The target was aspartate 1-decarboxylase.

Target sequence: MLREMCKSKIHGATVTETNLEYNGSITIDKSLLTAVDILHYERVQVLNINNGTRVETYVIEGEQDSGIICLNGAAARWAQPGDRVIIIAYCLINNKDAIGWKPKIILVDAKNKLIKNLPT

Starting minibinder sequence: GKKEAIEAIKDYMEYLIDNPNDPDFFKDFAKVYEALIELIAELADDGDDDLEEEALEILMEQDYRFERVVDKKNQ

Folding the sequences together gives this model.
């Protein structure tokens, strides 16, 4: 039996840009992706604290240490620069490996720099 | 002091979660969420581990409750 588990979570990210003219995606600073084990093209959910929306999209790797969080295409309709978001990735793992599973969770500041790895 | 700030933030977040149909719910929750993150960053810089841990527990608990509120509203 496989279980879908929270794998990665970025708390408190700030949307820096939106771009309606590209394919639906979210561009995320590579340093954050590395910190929580999210890959280019990986599926994520984006929960917007400012408006309560939850959208699914895929990740585009952004410039390392840039602080970029850019929602592209249809995803940009649900956000504006300055909004705070939670970015979540999930994985499918065997039930035996799910017991004691620990997701990688980080908290970031308003410039999207790592404050802390959160305990799990 | 900072202990009182943590308690005020916790109380206000709990109030908002208990009143999710308030027309200012998202606006006010976003503001207090930002305030909590700023306080955690200050506590980490100051090396106040006990208060930092308390603030982090509040963040994680209230994040969970906020997500349930959002999911319920989207049903």
């Amino acid at each position: 039996m496989l279980r879908e588990m929270c794998k990665s979570k970025i708390h408190g990210a700030t949307v820096t840009e939106t771009n309606l003219e590209y394919n639906g995606s979210i561009t995320i600073d590579k340093s954050l992706l590395t910190a929580v084990d999210i890959l280019h093209y990986e599926r994520v959910q984006v929960l917007n604290i400012n408006n309560g929306t939850r959208v699914e999209t895929y990740v585009i790797e952004g410039e390392q240490d840039s602080g970029i969080i850019c929602l592209n295409g249809a995803a940009a309709r649900w956000a504006q620069p300055g909004d705070r978001v939670i970015i979540i990735a999930y994985c499918l793992i065997n039930n035996k490996d799910a017991i004691g599973w620990k997701p990688k969770i980080i908290l970031v500041d308003a410039k999207n720099k790592l404050i802390k790895n959160l305990p799990t | 002091g900072k202990k009182e700030a943590i308690e005020a933030i916790k109380d206000y977040m709990e109030y908002l979660i208990d009143n999710p149909n308030d027309p200012d719910f998202f606006k006010d929750f976003a503001k207090v969420y930002e305030a909590l993150i700023e306080l955690i960053a200050e506590l980490a810089d100051d090396g106040d581990d006990d208060l930092e841990e308390e603030a982090l527990e509040i963040l994680m608990e209230q994040d969970y409750r906020f997500e349930r509120v959002v999911d319920k509203k989207n049903q």

All structures and binding effects described here were computed rather than measured, and they could be mistaken.

## Mutant 1: Phe26 and Ile37

Carrying phenylalanine 26 to histidine and isoleucine 37 to tryptophan, the binder was predicted to bind far more weakly than the starting design, which remained the working design. In helix 2, Phe26 had rested against the target's Asn50, Asn51 and Gly52, and Ile37 against its Leu107. The mutant could not be placed reliably on the target. Tryptophan may have been too bulky, but neither mutation could be blamed alone.

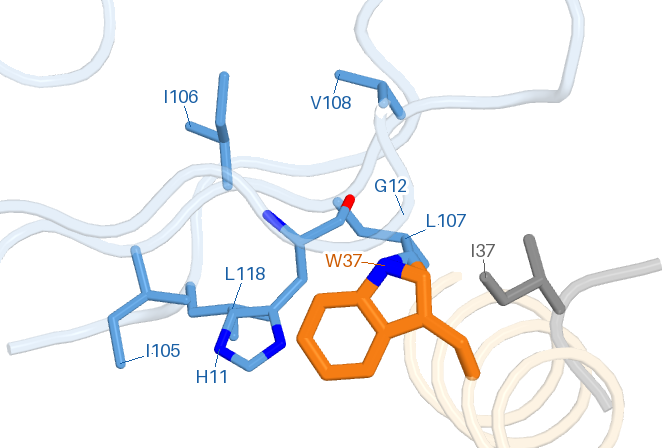
Isoleucine 37 to tryptophan, with the old side chain gray, the new one orange and target residues, including His11 and Leu107, blue. The close-ups each come from a single predicted structure, whose polar contacts are dashed; the text goes by what most predictions agree on, which may be fewer bonds.

## Mutant 2: Asp45

Aspartate 45 to serine on the binder left predicted binding about level with the working design. Neither side chain at this helix 2 position made lasting contact with the target, so the charge probably contributed little. The mutation was not kept.

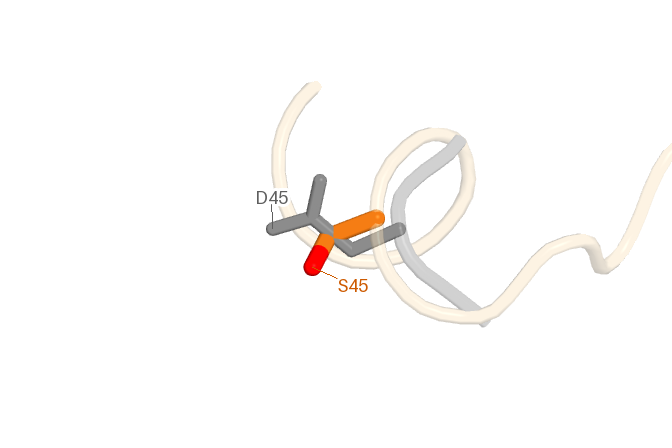
Aspartate 45 to serine, with no target residue close enough to draw.

## Mutant 3: Phe66 and Val70

The predicted consequence of phenylalanine 66 to histidine with valine 70 to alanine was roughly preserved binding. Both helix 3 positions lost the target's Leu47, and binder Glu67 lost its salt bridge to target Lys9. However, His66 still touched the target's Ile49 and hydrogen-bonded to its backbone, while binder Asn74 gained a hydrogen bond to the backbone of target Gly52. Gains and losses may have cancelled, and the working design stayed unchanged.

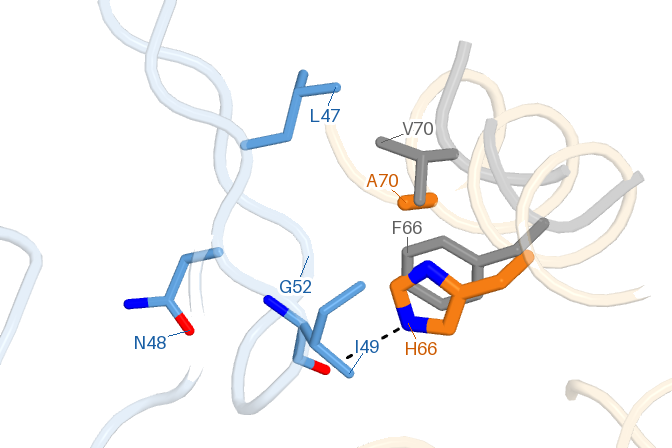
Phenylalanine 66 to histidine and valine 70 to alanine, beside target Leu47, Ile49 and Gly52.

## Mutant 4: Glu54

When the mutation was glutamate 54 to methionine, predicted binding essentially stayed put. This helix 3 position had no stable contact with the target before or after, so the hydrophobic methionine apparently found nothing there to bury itself against. Glu54 was retained.

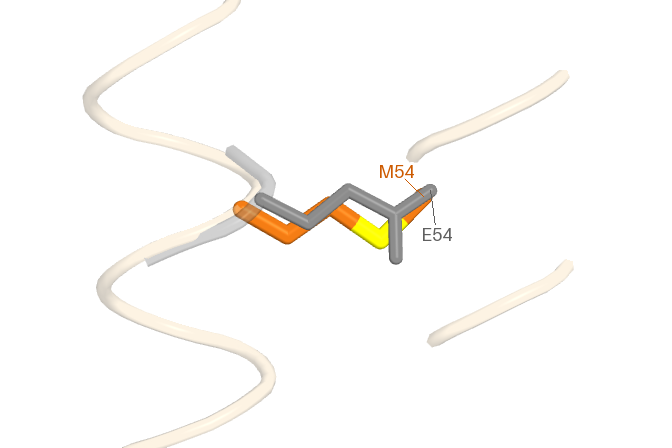
Glutamate 54 to methionine, with no target residue within drawing range.

## Mutant 5: Glu34 and Ala44

Introduced together, glutamate 34 to serine and alanine 44 to glutamate were an improvement for predicted binding. In helix 2, Glu34 had lain against the target's Arg84 without forming a salt bridge. The shorter Ser34 hydrogen-bonded to that arginine, and binder Tyr33 now touched it too. Ala44 had made no lasting contact, whereas Glu44 reached the target's Ile115 and paired with its positively charged Lys116.

Either mutation could have supplied the gain, which came even though binder Val70 lost contact with target Leu47. This mutant became the working design.

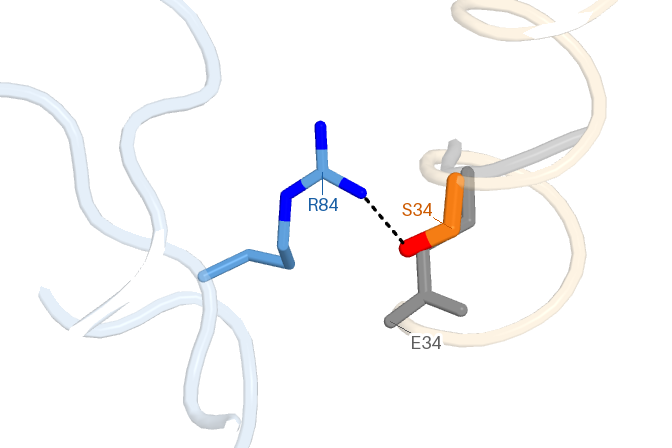
Glutamate 34 to serine, beside target Arg84.

## Mutant 6: Ala30 and Tyr33

With alanine 30 to tyrosine and tyrosine 33 to leucine, the binder formed a weaker predicted interaction than the working design. In helix 2, Tyr33 had hydrogen-bonded to the target's His11 and Gly12 backbone, which leucine's hydrocarbon side chain could not do. Tyr30 reached the target's Arg84 and Gly82 backbone, but binder Ser34 lost its bond to Arg84. Both the missing hydroxyl at 33 and crowding at 30 were plausible causes, and the pair was dropped.

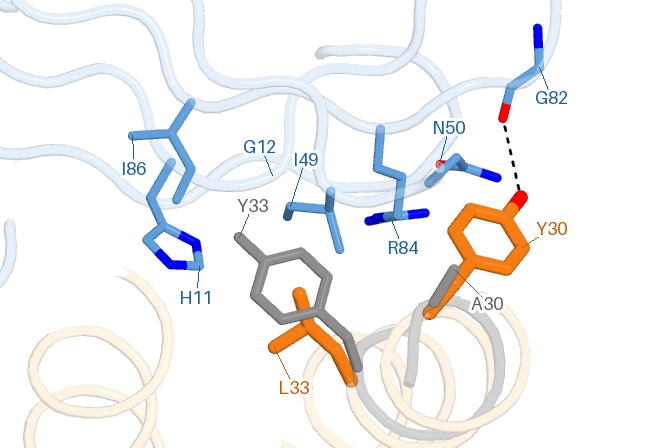
Tyrosine 33 to leucine and alanine 30 to tyrosine, with target residues including His11, Gly12, Gly82 and Arg84.

## Mutant 7: Phe66

Phenylalanine 66 to leucine on the binder brought predicted binding down, and was not kept. Leu66 still met the target's Ile49 but not its Leu47, and binder Tyr33 slipped off target Arg84. Histidine had also lost Leu47 in mutant 3 without an overall cost, so that loss was an incomplete explanation. A flat ring may suit this site, or the new hydrogen bonds in that earlier mutant may have compensated.

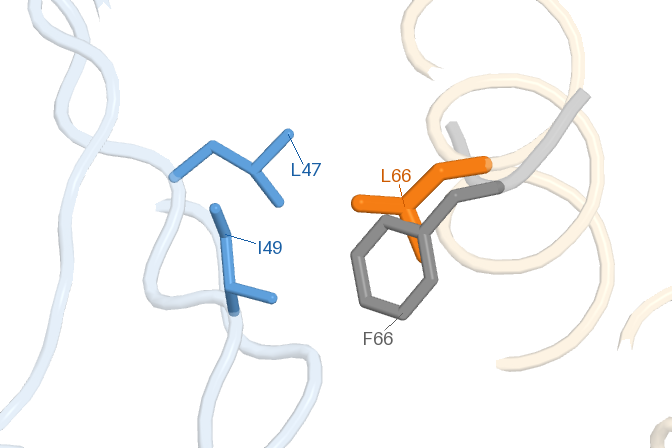
Phenylalanine 66 to leucine, beside target Leu47 and Ile49.

## Mutant 8: Ala30

The consequence of alanine 30 to leucine was weakened binding in the prediction. Ala30 had sat against the target's Asn50. Leucine touched the target's Ile49 and Arg84 instead, and farther along helix 2, Glu44 lost target Ile115. The mutant containing Tyr30 had lost that same contact, suggesting that bulk here shifted how the helix sat. Alanine stayed.

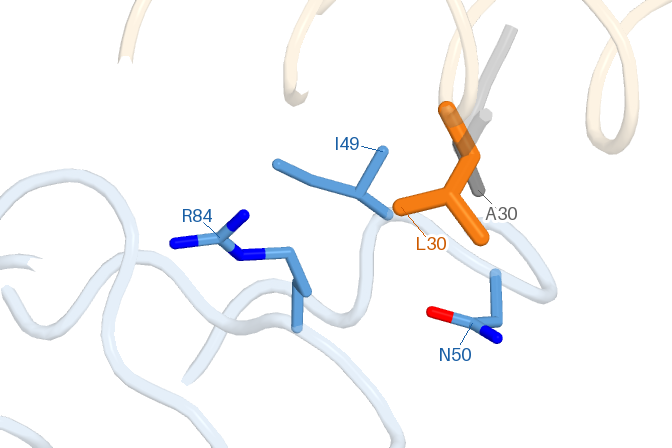
Alanine 30 to leucine, near target Ile49, Asn50 and Arg84.

## Mutant 9: Phe26 and Ala41

When phenylalanine 26 to histidine was combined with alanine 41 to valine, predicted binding went down. His26 hydrogen-bonded to the backbone of the target's Ile49 but no longer covered its Gly52. Val41 kept alanine's contact with target Ile115, while binder Glu44 lost its own. The smaller, more polar ring may have covered the target less well, or the branched valine may have crowded its neighbor. Neither was carried forward.

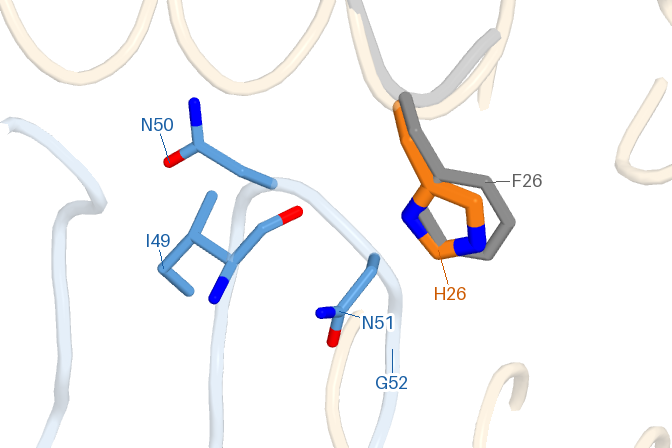
Phenylalanine 26 to histidine, beside target Ile49, Asn50, Asn51 and Gly52.

## Mutant 10: Val70

Introduced into the working design, valine 70 to histidine was a setback for predicted binding and was discarded. His70 kept valine's contact with the target's Gly52, added a hydrogen bond to its backbone and reached target Leu47. These contacts did not explain the result, although partly burying a polar ring can cost more than a new bond repays.

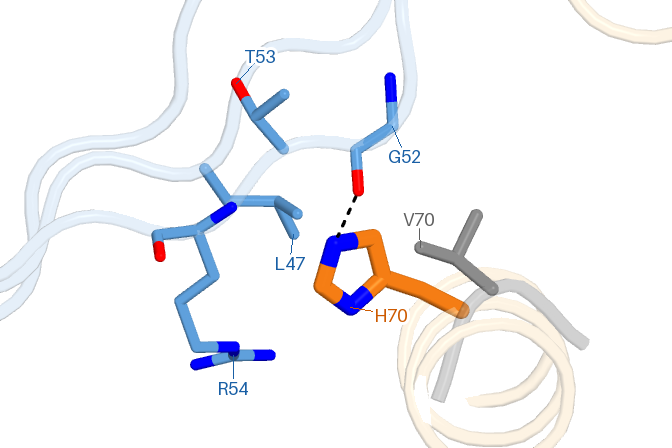
Valine 70 to histidine, near target Leu47, Gly52, Thr53 and Arg54.

## Mutant 11: Phe26 and Ser34

Carrying phenylalanine 26 to leucine and serine 34 to glutamine, the binder had a far weaker predicted interaction than the working design. Leu26 touched the same target residues as phenylalanine, and Gln34 still hydrogen-bonded to target Arg84. The losses lay elsewhere in helix 2, where Ala30, Tyr33 and Glu44 parted from the target's Asn50, Arg84 and Ile115, respectively. One or both mutations may have unsettled the helix, and neither was kept.

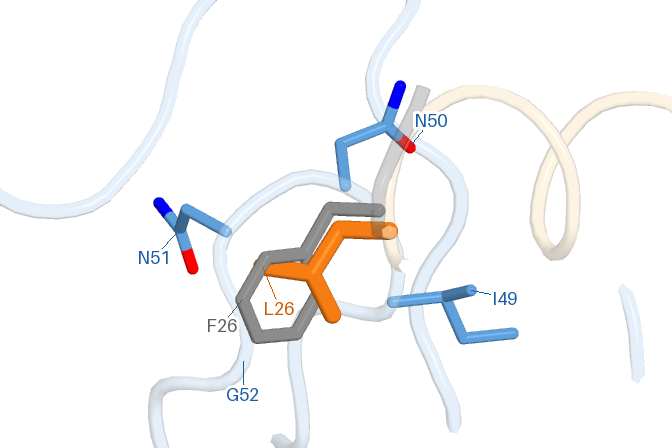
Phenylalanine 26 to leucine, beside the target stretch from Ile49 to Gly52.

## Mutant 12: Asp63

Aspartate 63 to glutamate on the binder sent predicted binding far above that of the working design. There, Asp63 in helix 3 had formed a salt bridge with the target's Lys9 and leaned on its His11. Glu63 kept both interactions, hydrogen-bonded to His11 and also reached target Ile86.

Because the charge was unchanged and the mutation came alone, the likely explanation was reach: an extra methylene group let the side chain fit more closely against the target's strands. This mutant became the working design.

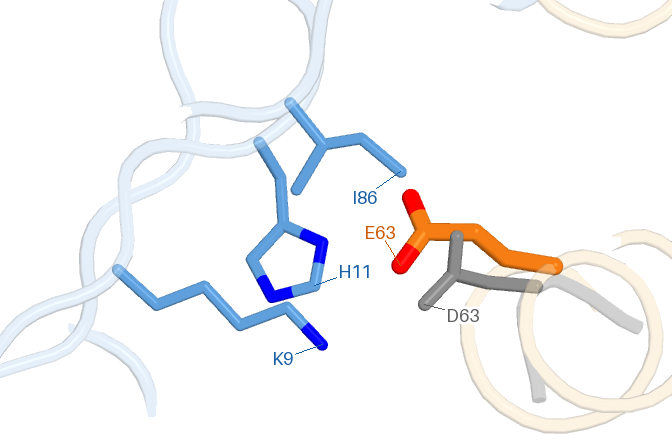
Aspartate 63 to glutamate, with target Lys9, His11 and Ile86.

## Mutant 13: Asn21 and Val70

The computed consequence of asparagine 21 to aspartate with valine 70 to alanine was largely preserved binding. Binder position 21, in a loop, had no persistent target contact in either form, and Ala70 only grazed the target's Gly52. As in mutant 3, valine's extra bulk seemed dispensable. The pair was not adopted.

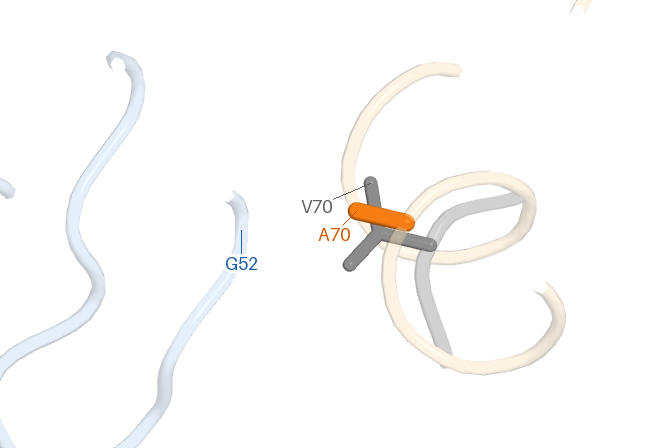
Valine 70 to alanine, beside target Gly52.

## Mutant 14: Ser34 and Glu52

When serine 34 to phenylalanine and glutamate 52 to tyrosine were made together, predicted binding fell sharply. Phe34 lay against the target's Arg84 and Ala110 but could not replace serine's hydrogen bond. In helix 3, Tyr52 touched target Lys116 without glutamate's salt bridge, and binder Glu44 and Leu56 also lost their interactions with that lysine. Binder Arg68 came near the similarly charged target Arg54. Trading polar partners for aromatic bulk probably hurt, though the two mutations could not be separated. Both were dropped.

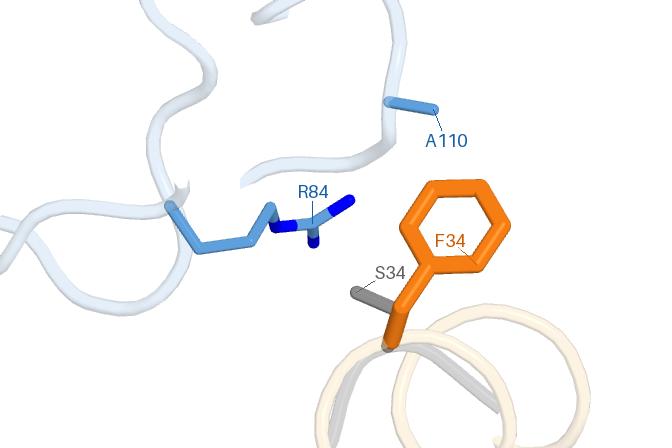
Serine 34 to phenylalanine, near target Arg84 and Ala110.

## Mutant 15: Ile37

Introduced alone, isoleucine 37 to valine was a setback for predicted binding. Valine still met the target's Leu107, but binder Ser34 lost its hydrogen bond to target Arg84. With one carbon fewer, valine presumably filled the space less well. Together with the tryptophan in mutant 1, this hinted at a narrow size preference. Isoleucine stayed.

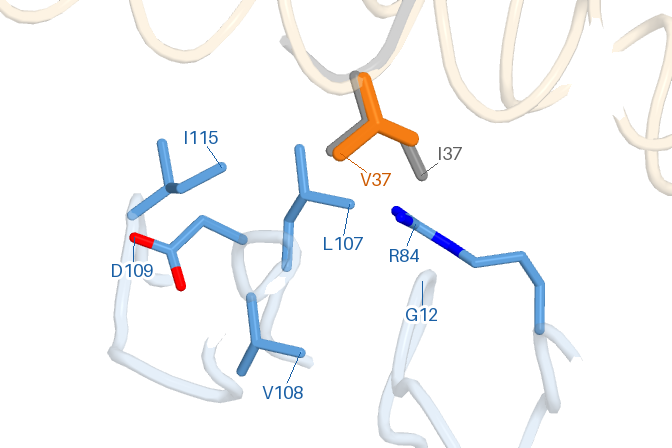
Isoleucine 37 to valine, with target residues including Arg84, Leu107 and Ile115.

## Mutant 16: Tyr12 and Asp48

Carrying tyrosine 12 to arginine and aspartate 48 to glutamate, the binder roughly matched the working design in predicted binding. Position 12 in helix 1 and position 48 in a loop never steadily engaged the target, which probably explained the indifference. Neither mutation was kept.

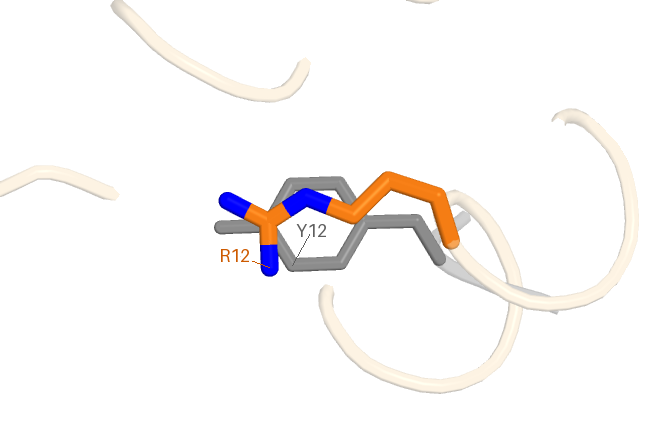
Tyrosine 12 to arginine, with no target residue near enough to show.

## The final design

The best design was mutant 12, which combined glutamate 34 to serine, alanine 44 to glutamate and aspartate 63 to glutamate. It was predicted to bind far better than the starting design, with a confidently modelled interface.

Final sequence: GKKEAIEAIKDYMEYLIDNPNDPDFFKDFAKVYSALIELIAELEDDGDDDLEEEALEILMEQEYRFERVVDKKNQ

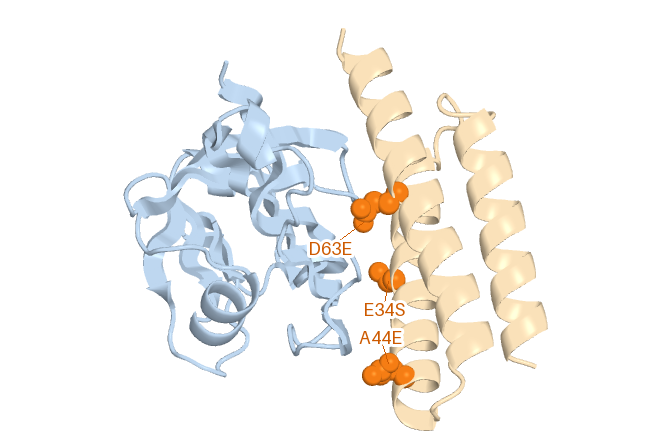
The final complex, with the target pale blue, the binder pale orange and side chains that differ from the start as orange spheres.

The predictions favored a binder whose helices 2 and 3 combined hydrophobic contact with acidic partners for the target's basic residues. Binder Ile37, Ile40 and Leu59 gathered around target Leu107, while Phe26, Phe29, Tyr33 and Phe66 covered the target stretch from Ile49 to Gly52. The clearest preference was for glutamate at 63, long enough to engage the target's Lys9, His11 and Ile86 together. Binder Glu44 and Glu52 paired with target Lys116, and Glu67 and Asp71 with target Arg54.

Single mutations also supported a small residue at 30, isoleucine over valine at 37, phenylalanine over leucine at 66 and valine over histidine at 70. Paired mutations suggested, less firmly, phenylalanine at 26, a hydrogen-bonding tyrosine at 33 and a small polar serine at 34. The predictions argued against adding bulk near the target's Arg84 or removing the acids around its Lys116, and showed little to gain from mutations outside the interface.